# Side-chain replacements in a minibinder against a bacterial ester cyclase

The target is a bacterial ester cyclase: MIPSEEKERADRHKALVREFIDAINTQNWNKLDEVVAIDFVRHSDAAGKPGICNRDQLKEFLRRELETFPDAFESIEDILAEGDKVAVRQRFEGTQLGWMGSYPPSGKKLKAEYIAIYRVQNNQILEAWAEWDNLNGLRQLGHV

The starting binder, which serves as the first reference: MELSKEEKEKLQKKLRKKRRRIISRLADIYSNSDDMSEEEKEAIREAVRAVMELFEELVDKVDE

A model of the two together, with the target as the first chain:
């Protein structure tokens, strides 16, 4: 089969993204330094400002997310790879025990499924696109 | 006697699992307490922050 090299590349890219998500779930900051490029960028209209424009900003965002949702957990529901891209159907789950911007702690659980696309270069994640439904999230948390 | 890299990683994974279990219990208490005062709710949030800080310190010490 001529796609055997493409299948091997796709499998390597999927494994990298699984390591990335596992590092997030286990707060393995050192692993994030290995699998995420220093000049990483995440594109997301749902995230608002400020954006994530490097690896250190990604780690700061993740630490703040844990302040809001200390039990935060990301699940992979589906994962596809082609070329330099990996598409993941992800699920976020967490209990709001901290402030989320100006929204006070609700004590309610959030379950949000979303699609993320990751671009892999030089065996690191360099770029990501992710969008989610903020209005549905606020409704689940009782803020609207 | 020094721990191997593999032993350190196994210990860190165990610590992170224990942290998650404690946090989940505190979150459940918070979520299921309709009559809890704001002061009591804040105390639980402070406990969660303290657990998070403690276990981050413990995990870091394993690497030393």
């Amino acid at each position: 089969m001529i796609p055997s090299e493409e299948k091997e590349r796709a499998d390597r890219h999927k494994a990298l993204v699984r390591e990335f998500i596992d590092a997030i779930n286990t707060q393995n900051w050192n692993k994030l330094d290995e699998v995420v490029a220093i000049d990483f960028v995440r594109h997301s209209d749902a995230a608002g400002k400020p954006g994530i424009c490097n690896r250190d900003q990604l780690k700061e965002f993740l630490r703040r997310e844990l302040e809001t949702f200390p039990d935060a957990f990301e699940s992979i529901e589906d994962i596809l790879a082609e070329g330099d891209k990996v598409a993941v159907r992800q699920r976020f789950e967490g209990t709001q025990l901290g402030w989320m911007g100006s929204y006070p702690p609700s004590g309610k659980k959030l379950k949000a499924e979303y699609i993320a696309i990751y671009r892999v270069q030089n065996n690191q994640i360099l770029e990501a696109w992710a969008e989610w439904d903020n209005l549905n999230g606020l409704r689940q948390l009782g803020h609207v | 006697m020094e721990l191997s890299k593999e032993e350190k990683e196994k210990l860190q994974k165990k610590l992170r699992k224990k942290r998650r279990r404690i946090i989940s219990r505190l979150a459940d208490i918070y979520s299921n307490s309709d009559d809890m005062s704001e002061e009591e709710k804040e105390a639980i949030r402070e406990a969660v922050r303290a657990v998070m800080e403690l276990f981050e310190e413990l995990v870091d010490k394993v690497d030393e």

All structures and outcomes here are computed predictions, and none is measured in an experiment.

## Step 1: R20E

R20E, in the binder's first helix, is predicted to weaken binding greatly. The arginine rests against target F73, whereas the glutamate variant has no reliable bound arrangement. This site may need arginine's reach or hydrogen-bond donors, which glutamate lacks.

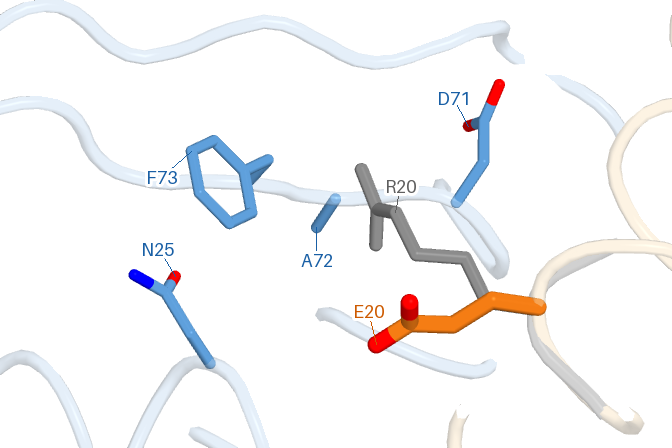
R20E overlaid on the reference pose near target N25, D71, A72 and F73, with the old side chain gray, the new one orange and target residues blue. These views use one predicted model apiece and draw its polar contacts as dashes; the text goes by what most predictions agree on, which may be fewer bonds.

## Step 2: I23V

With I23V, also in the first helix, predicted affinity is about unchanged, and the reference stays. The shorter valine keeps target P70 but gives up D71, while binder R16 loses target N28. A small hydrophobic group against the proline ring appears sufficient.

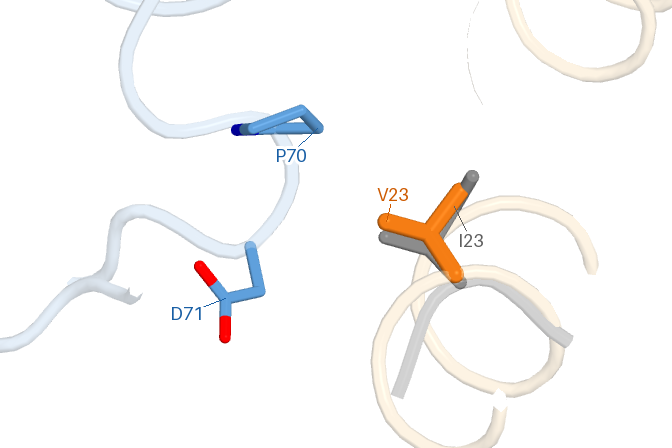
I23V beside target P70 and D71.

## Step 3: R16W+R20G+E56L

The R16W+R20G+E56L variant is expected to be a weaker binder. In the reference, first-helix R16 meets target T26 and N28, binder R20 meets target F73, and second-helix E56 forms a salt bridge with target R63. With these charged side chains gone, the binder's placement is uncertain, and no single replacement can be blamed.

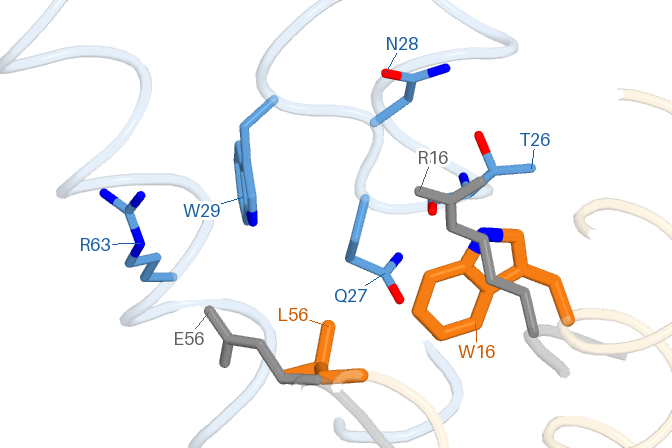
R16W and E56L with target T26, N28 and R63.

## Step 4: I23H

I23H makes the design far less likely to bind, by the model. Isoleucine lies against target P70 and D71, but histidine yields no convincing complex. Its polar ring probably fits poorly where both isoleucine and valine are accepted.

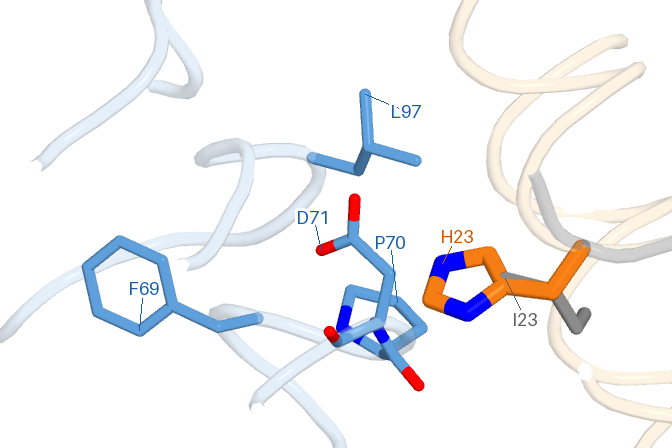
I23H overlaid on the reference pose near target F69, P70, D71 and L97.

## Step 5: Y30F

Predicted affinity falls with Y30F in the first helix. Phenylalanine keeps tyrosine's contacts with target L97 and G107, and binder R20 gains a hydrogen bond to the backbone of target N25. The missing hydroxyl seems to matter, but the contacts do not show why.

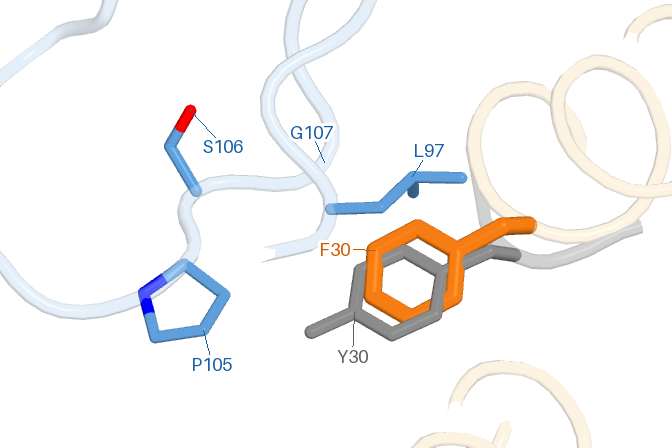
Y30F beside target L97, P105 and G107.

## Step 6: R16A+Y30M+S31G+D63S

Together, R16A+Y30M+S31G+D63S are predicted to be very harmful. They remove the arginine at target T26, the aromatic ring at L97 and the serine hydrogen-bonded to the G107 backbone; D63, late in the binder's second helix, only grazes target N30. No dependable complex emerges, perhaps because the losses add up.

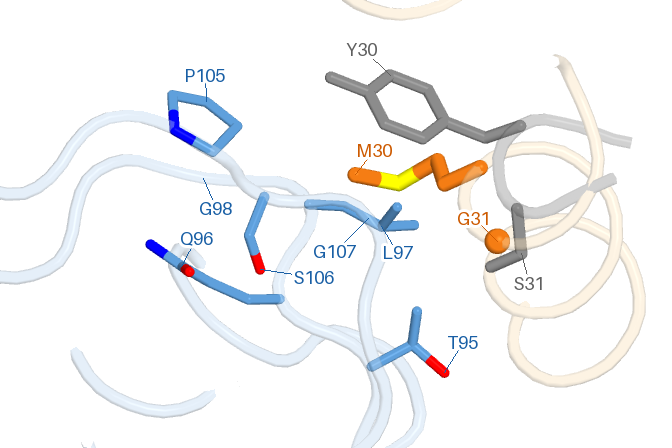
Y30M and S31G overlaid on the reference pose near target T95, L97 and G107.

## Step 7: R16K+I23L+R45N+D63V

R16K+I23L+R45N+D63V lowers predicted affinity sharply. Lysine preserves charge and leucine hydrophobicity, but both alter the shapes that meet target T26 and P70. Asparagine shortens second-helix R45, which lies along target L97 and P105. The variant cannot be placed reliably, and the cause is not isolated.

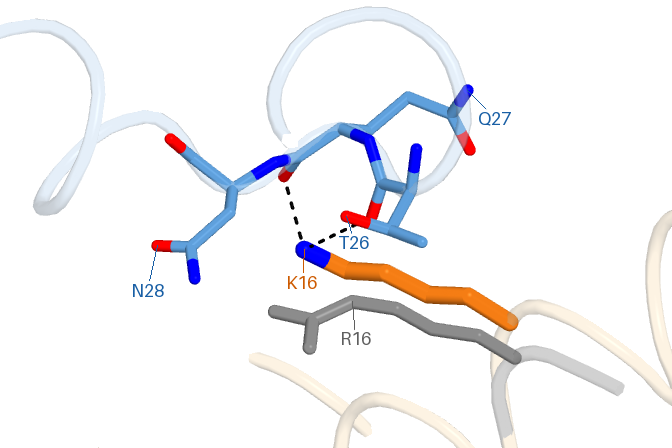
R16K beside target T26, Q27 and N28.

## Step 8: A27V

A27V, in the first helix, is predicted to strengthen binding and gives the new reference. Alanine touches target T95 and L97; valine keeps these and also reaches D71. Its extra methyl groups plausibly fill space that alanine leaves open.

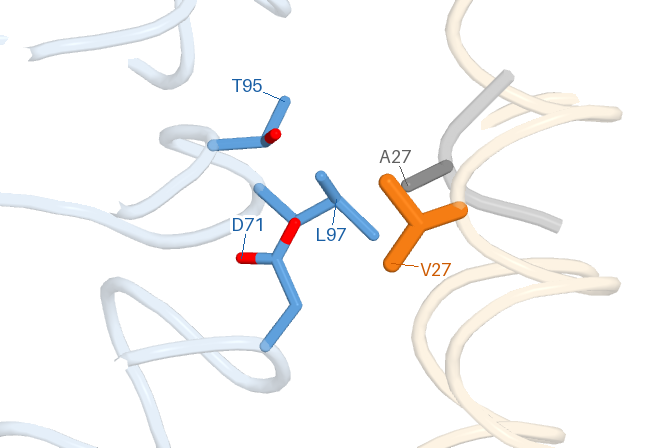
A27V among target D71, T95 and L97.

## Step 9: R21E+I23V+S31A+A43L

Predicted affinity rises with R21E+I23V+S31A+A43L, and all four are carried forward. Before and after, binder position 23 contacts target P70, position 31 only brushes target T95 and G107, and positions 21 (first helix) and 43 (second helix) make no lasting contact. Binder R19 gains a hydrogen bond to the backbone of target T26, which may contribute, but no single replacement can be credited.

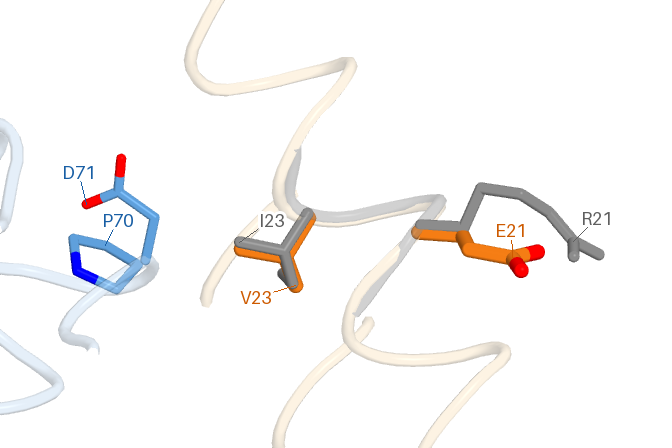
I23V and R21E, shown with target P70 and D71.

## Step 10: R16Q+V27P+D63K

By the model, R16Q+V27P+D63K is much less likely to bind. In the reference, binder R16 meets target T26 and N28, V27 sits among target D71, T95 and L97, and D63 hydrogen-bonds to target N30. The variant finds no settled position. Proline may distort the first helix, although the accompanying replacements could also matter.

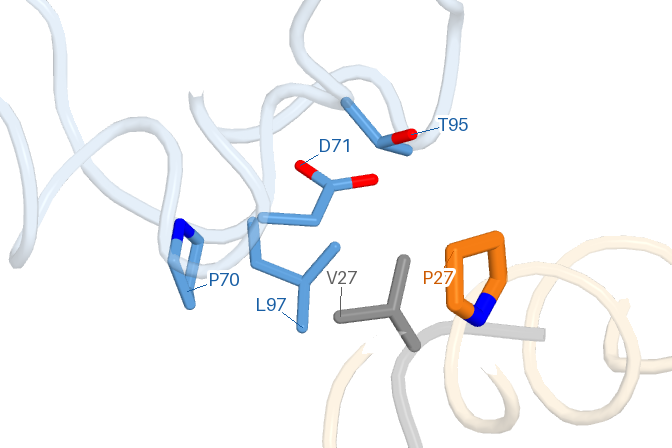
V27P overlaid on the reference pose near target D71, T95 and L97.

## Step 11: R20M+V27R+A31V+R45H

R20M+V27R+A31V+R45H is expected to give a far weaker binder, with no trustworthy bound structure. In the reference, binder R20 now hydrogen-bonds to the target backbone at N25 and A72, and R45 does so at L97. Methionine's side chain cannot donate such bonds, and arginine may crowd the space held by binder V27; these effects cannot be separated.

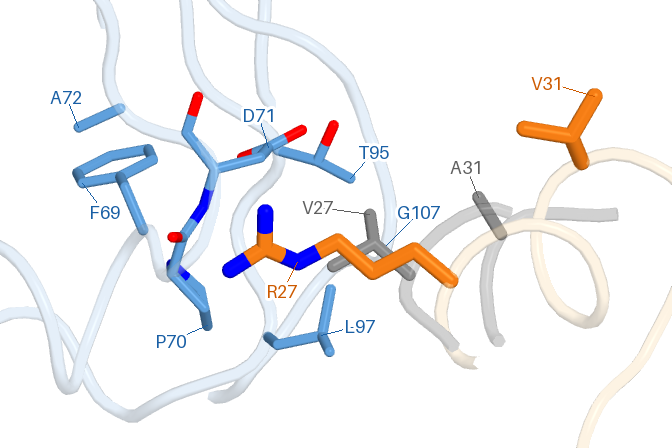
V27R and A31V overlaid on the reference pose near target D71, T95, L97 and G107.

## Step 12: Y30W

Y30W is predicted to be harmful. Tryptophan retains target L97 and G107 and adds P105, while binder D63 loses its hydrogen bond to target N30. Broader contact is thus no guarantee of improvement. Since phenylalanine also falls short, tyrosine's combination of size and hydroxyl may suit this site.

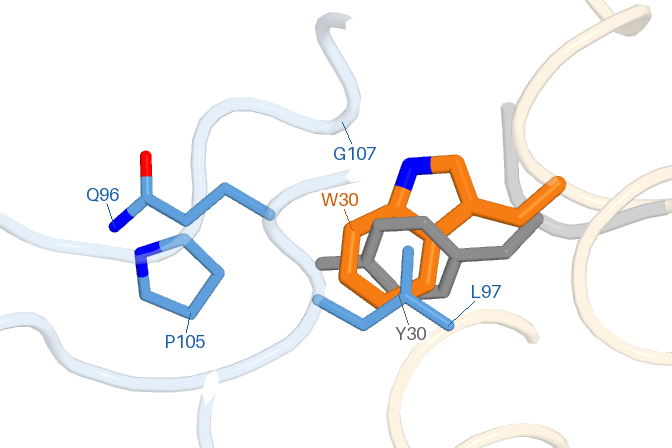
Y30W beside target L97, P105 and G107.

## Step 13: Y30E+R45H+E56R

With Y30E+R45H+E56R, predicted affinity drops steeply and the binder's placement becomes unreliable. Binder Y30 and R45 both engage target L97 in the reference, and E56 pairs with target R63. A carboxylate beside leucine and an arginine facing another arginine are both plausible penalties.

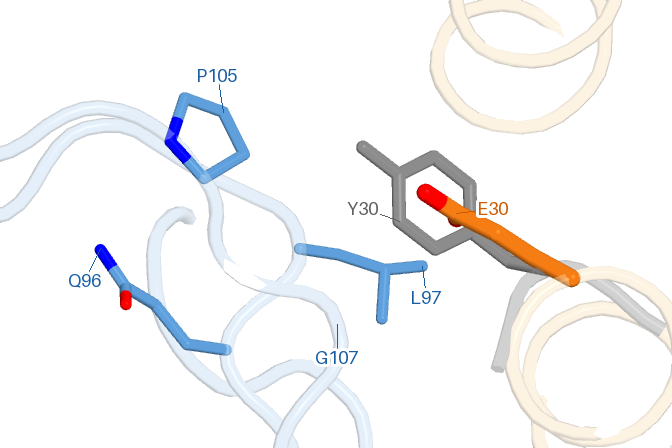
Y30E overlaid on the reference pose near target L97, P105 and G107.

## Step 14: R45A+A47M+M52K

R45A+A47M+M52K, all in the second helix, is predicted to weaken binding severely. Alanine removes the arginine that reaches target L97 and P105, and lysine replaces a methionine lying on target L66; binder A47 has no regular partner. No credible complex results, so the contacts leave the cause open.

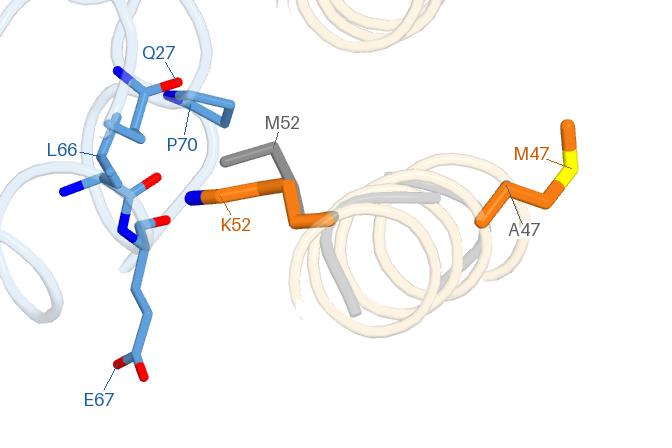
M52K and A47M overlaid on the reference pose, with target L66, E67 and P70.

## Step 15: M36L+R45V+M52R

The M36L+R45V+M52R variant is expected to be a stronger binder and becomes the reference. Binder R52 keeps methionine's contact with target L66, hydrogen-bonds to its backbone and forms a salt bridge with E67. Binder R49 also pairs with that glutamate.

These gains probably outweigh the losses: unlike arginine, binder V45 only skims target L97, and binder D63 releases target N30. Position 36, in the binder's loop, has no consistent contact either way. R52 is the likeliest contributor, though it is not tested alone.

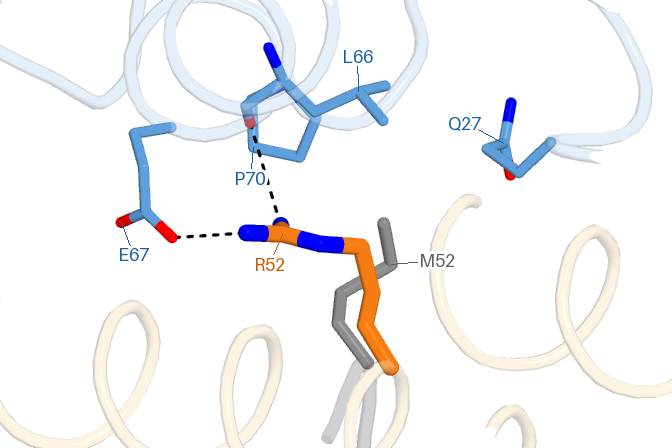
M52R beside target L66, E67 and P70.

## Step 16: R20L

R20L leaves the design less likely to bind, by the model. Arginine's hydrogen bonds to the backbone of target N25 and A72 disappear, and leucine establishes no stable contact. A nonpolar side chain presumably has little to offer these backbone groups.

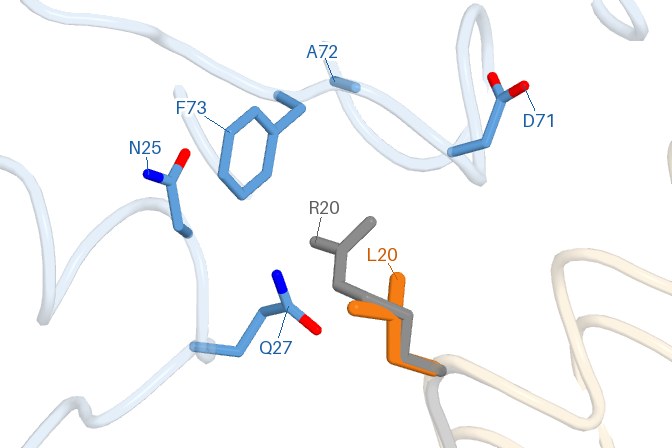
R20L with target N25, A72 and F73.

## Step 17: V23N

V23N brings a large fall in predicted affinity. Asparagine loses valine's contact with target P70, and binder R20 loses its hydrogen bond to target A72. As with histidine, polarity seems unwelcome here, and hydrophobic packing may help to position the nearby arginine.

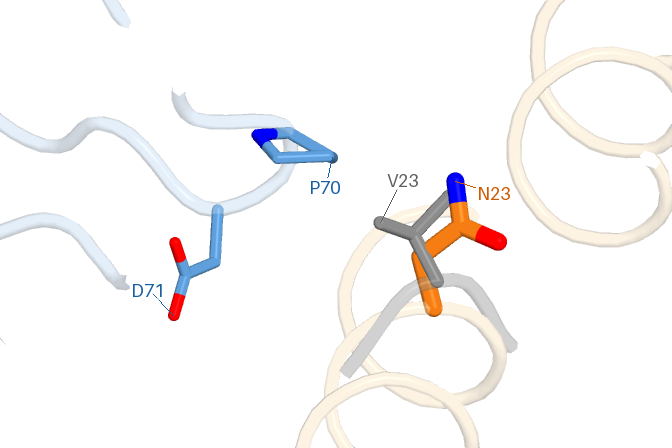
V23N with target P70 and D71.

## Step 18: R19A+V23I+A31V+R52F

R19A+V23I+A31V+R52F is predicted to be highly harmful, leaving no well-defined complex. Alanine cannot reproduce binder R19's hydrogen bonds to target T26 and Q27, nor phenylalanine the salt bridge to target E67. These losses seem likelier causes than the previously tolerated I23, although added bulk at binder position 31, near target T95 and G107, may contribute.

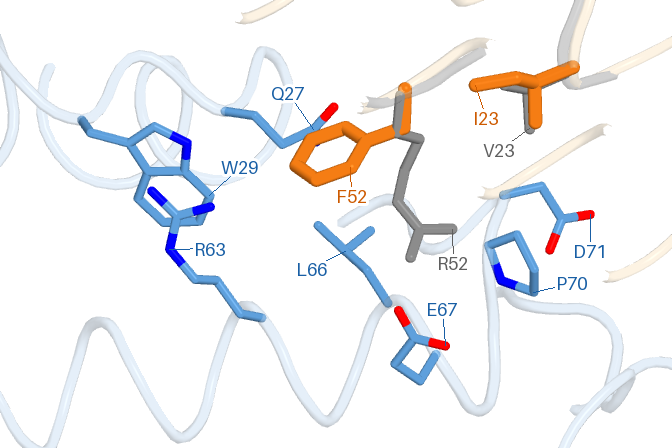
R52F and V23I overlaid on the reference pose near target L66, E67, P70 and D71.

## The design with R21E+I23V+A27V+S31A+M36L+A43L+R45V+M52R

The best design combines steps 8, 9 and 15 and is expected to bind far more strongly than the start: MELSKEEKEKLQKKLRKKRREIVSRLVDIYANSDDLSEEEKELIVEAVRAVRELFEELVDKVDE

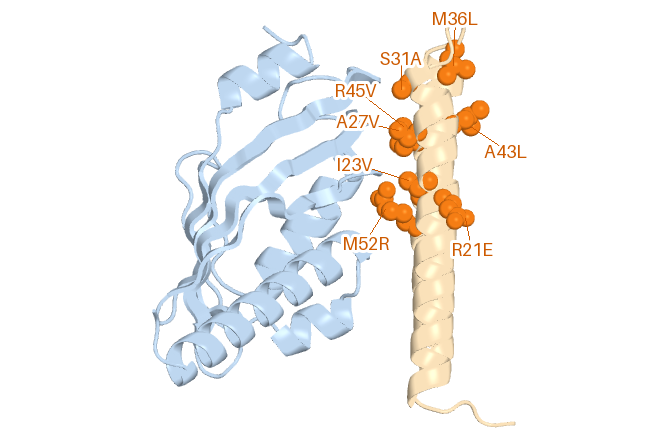
The final complex, with the target pale blue, the binder pale orange and side chains that differ from the start as orange spheres.

Along the binder's first helix, the predictions favor compact hydrophobic side chains: valine or isoleucine at 23 against target P70, and valine at 27 against target D71, T95 and L97. Flanking these, they prefer tyrosine at 30, over target L97 and G107, and arginine at 20, bonded to the target backbone at N25 and A72. Binder R16 and R19 cover target T26 to N28, though neither is varied alone.

On the second helix, the favored design matches charges, with binder R49 and R52 facing target E67 and binder E56 facing target R63, while binder V48 rests on target P70. This rests on modelled contacts and combined replacements, so individual contributions are less certain.

The predictions argue against polar residues at binder position 23, glutamate or leucine at 20, and phenylalanine or tryptophan at 30. More tentatively, they discourage proline or arginine at 27 and charge reversal at 56.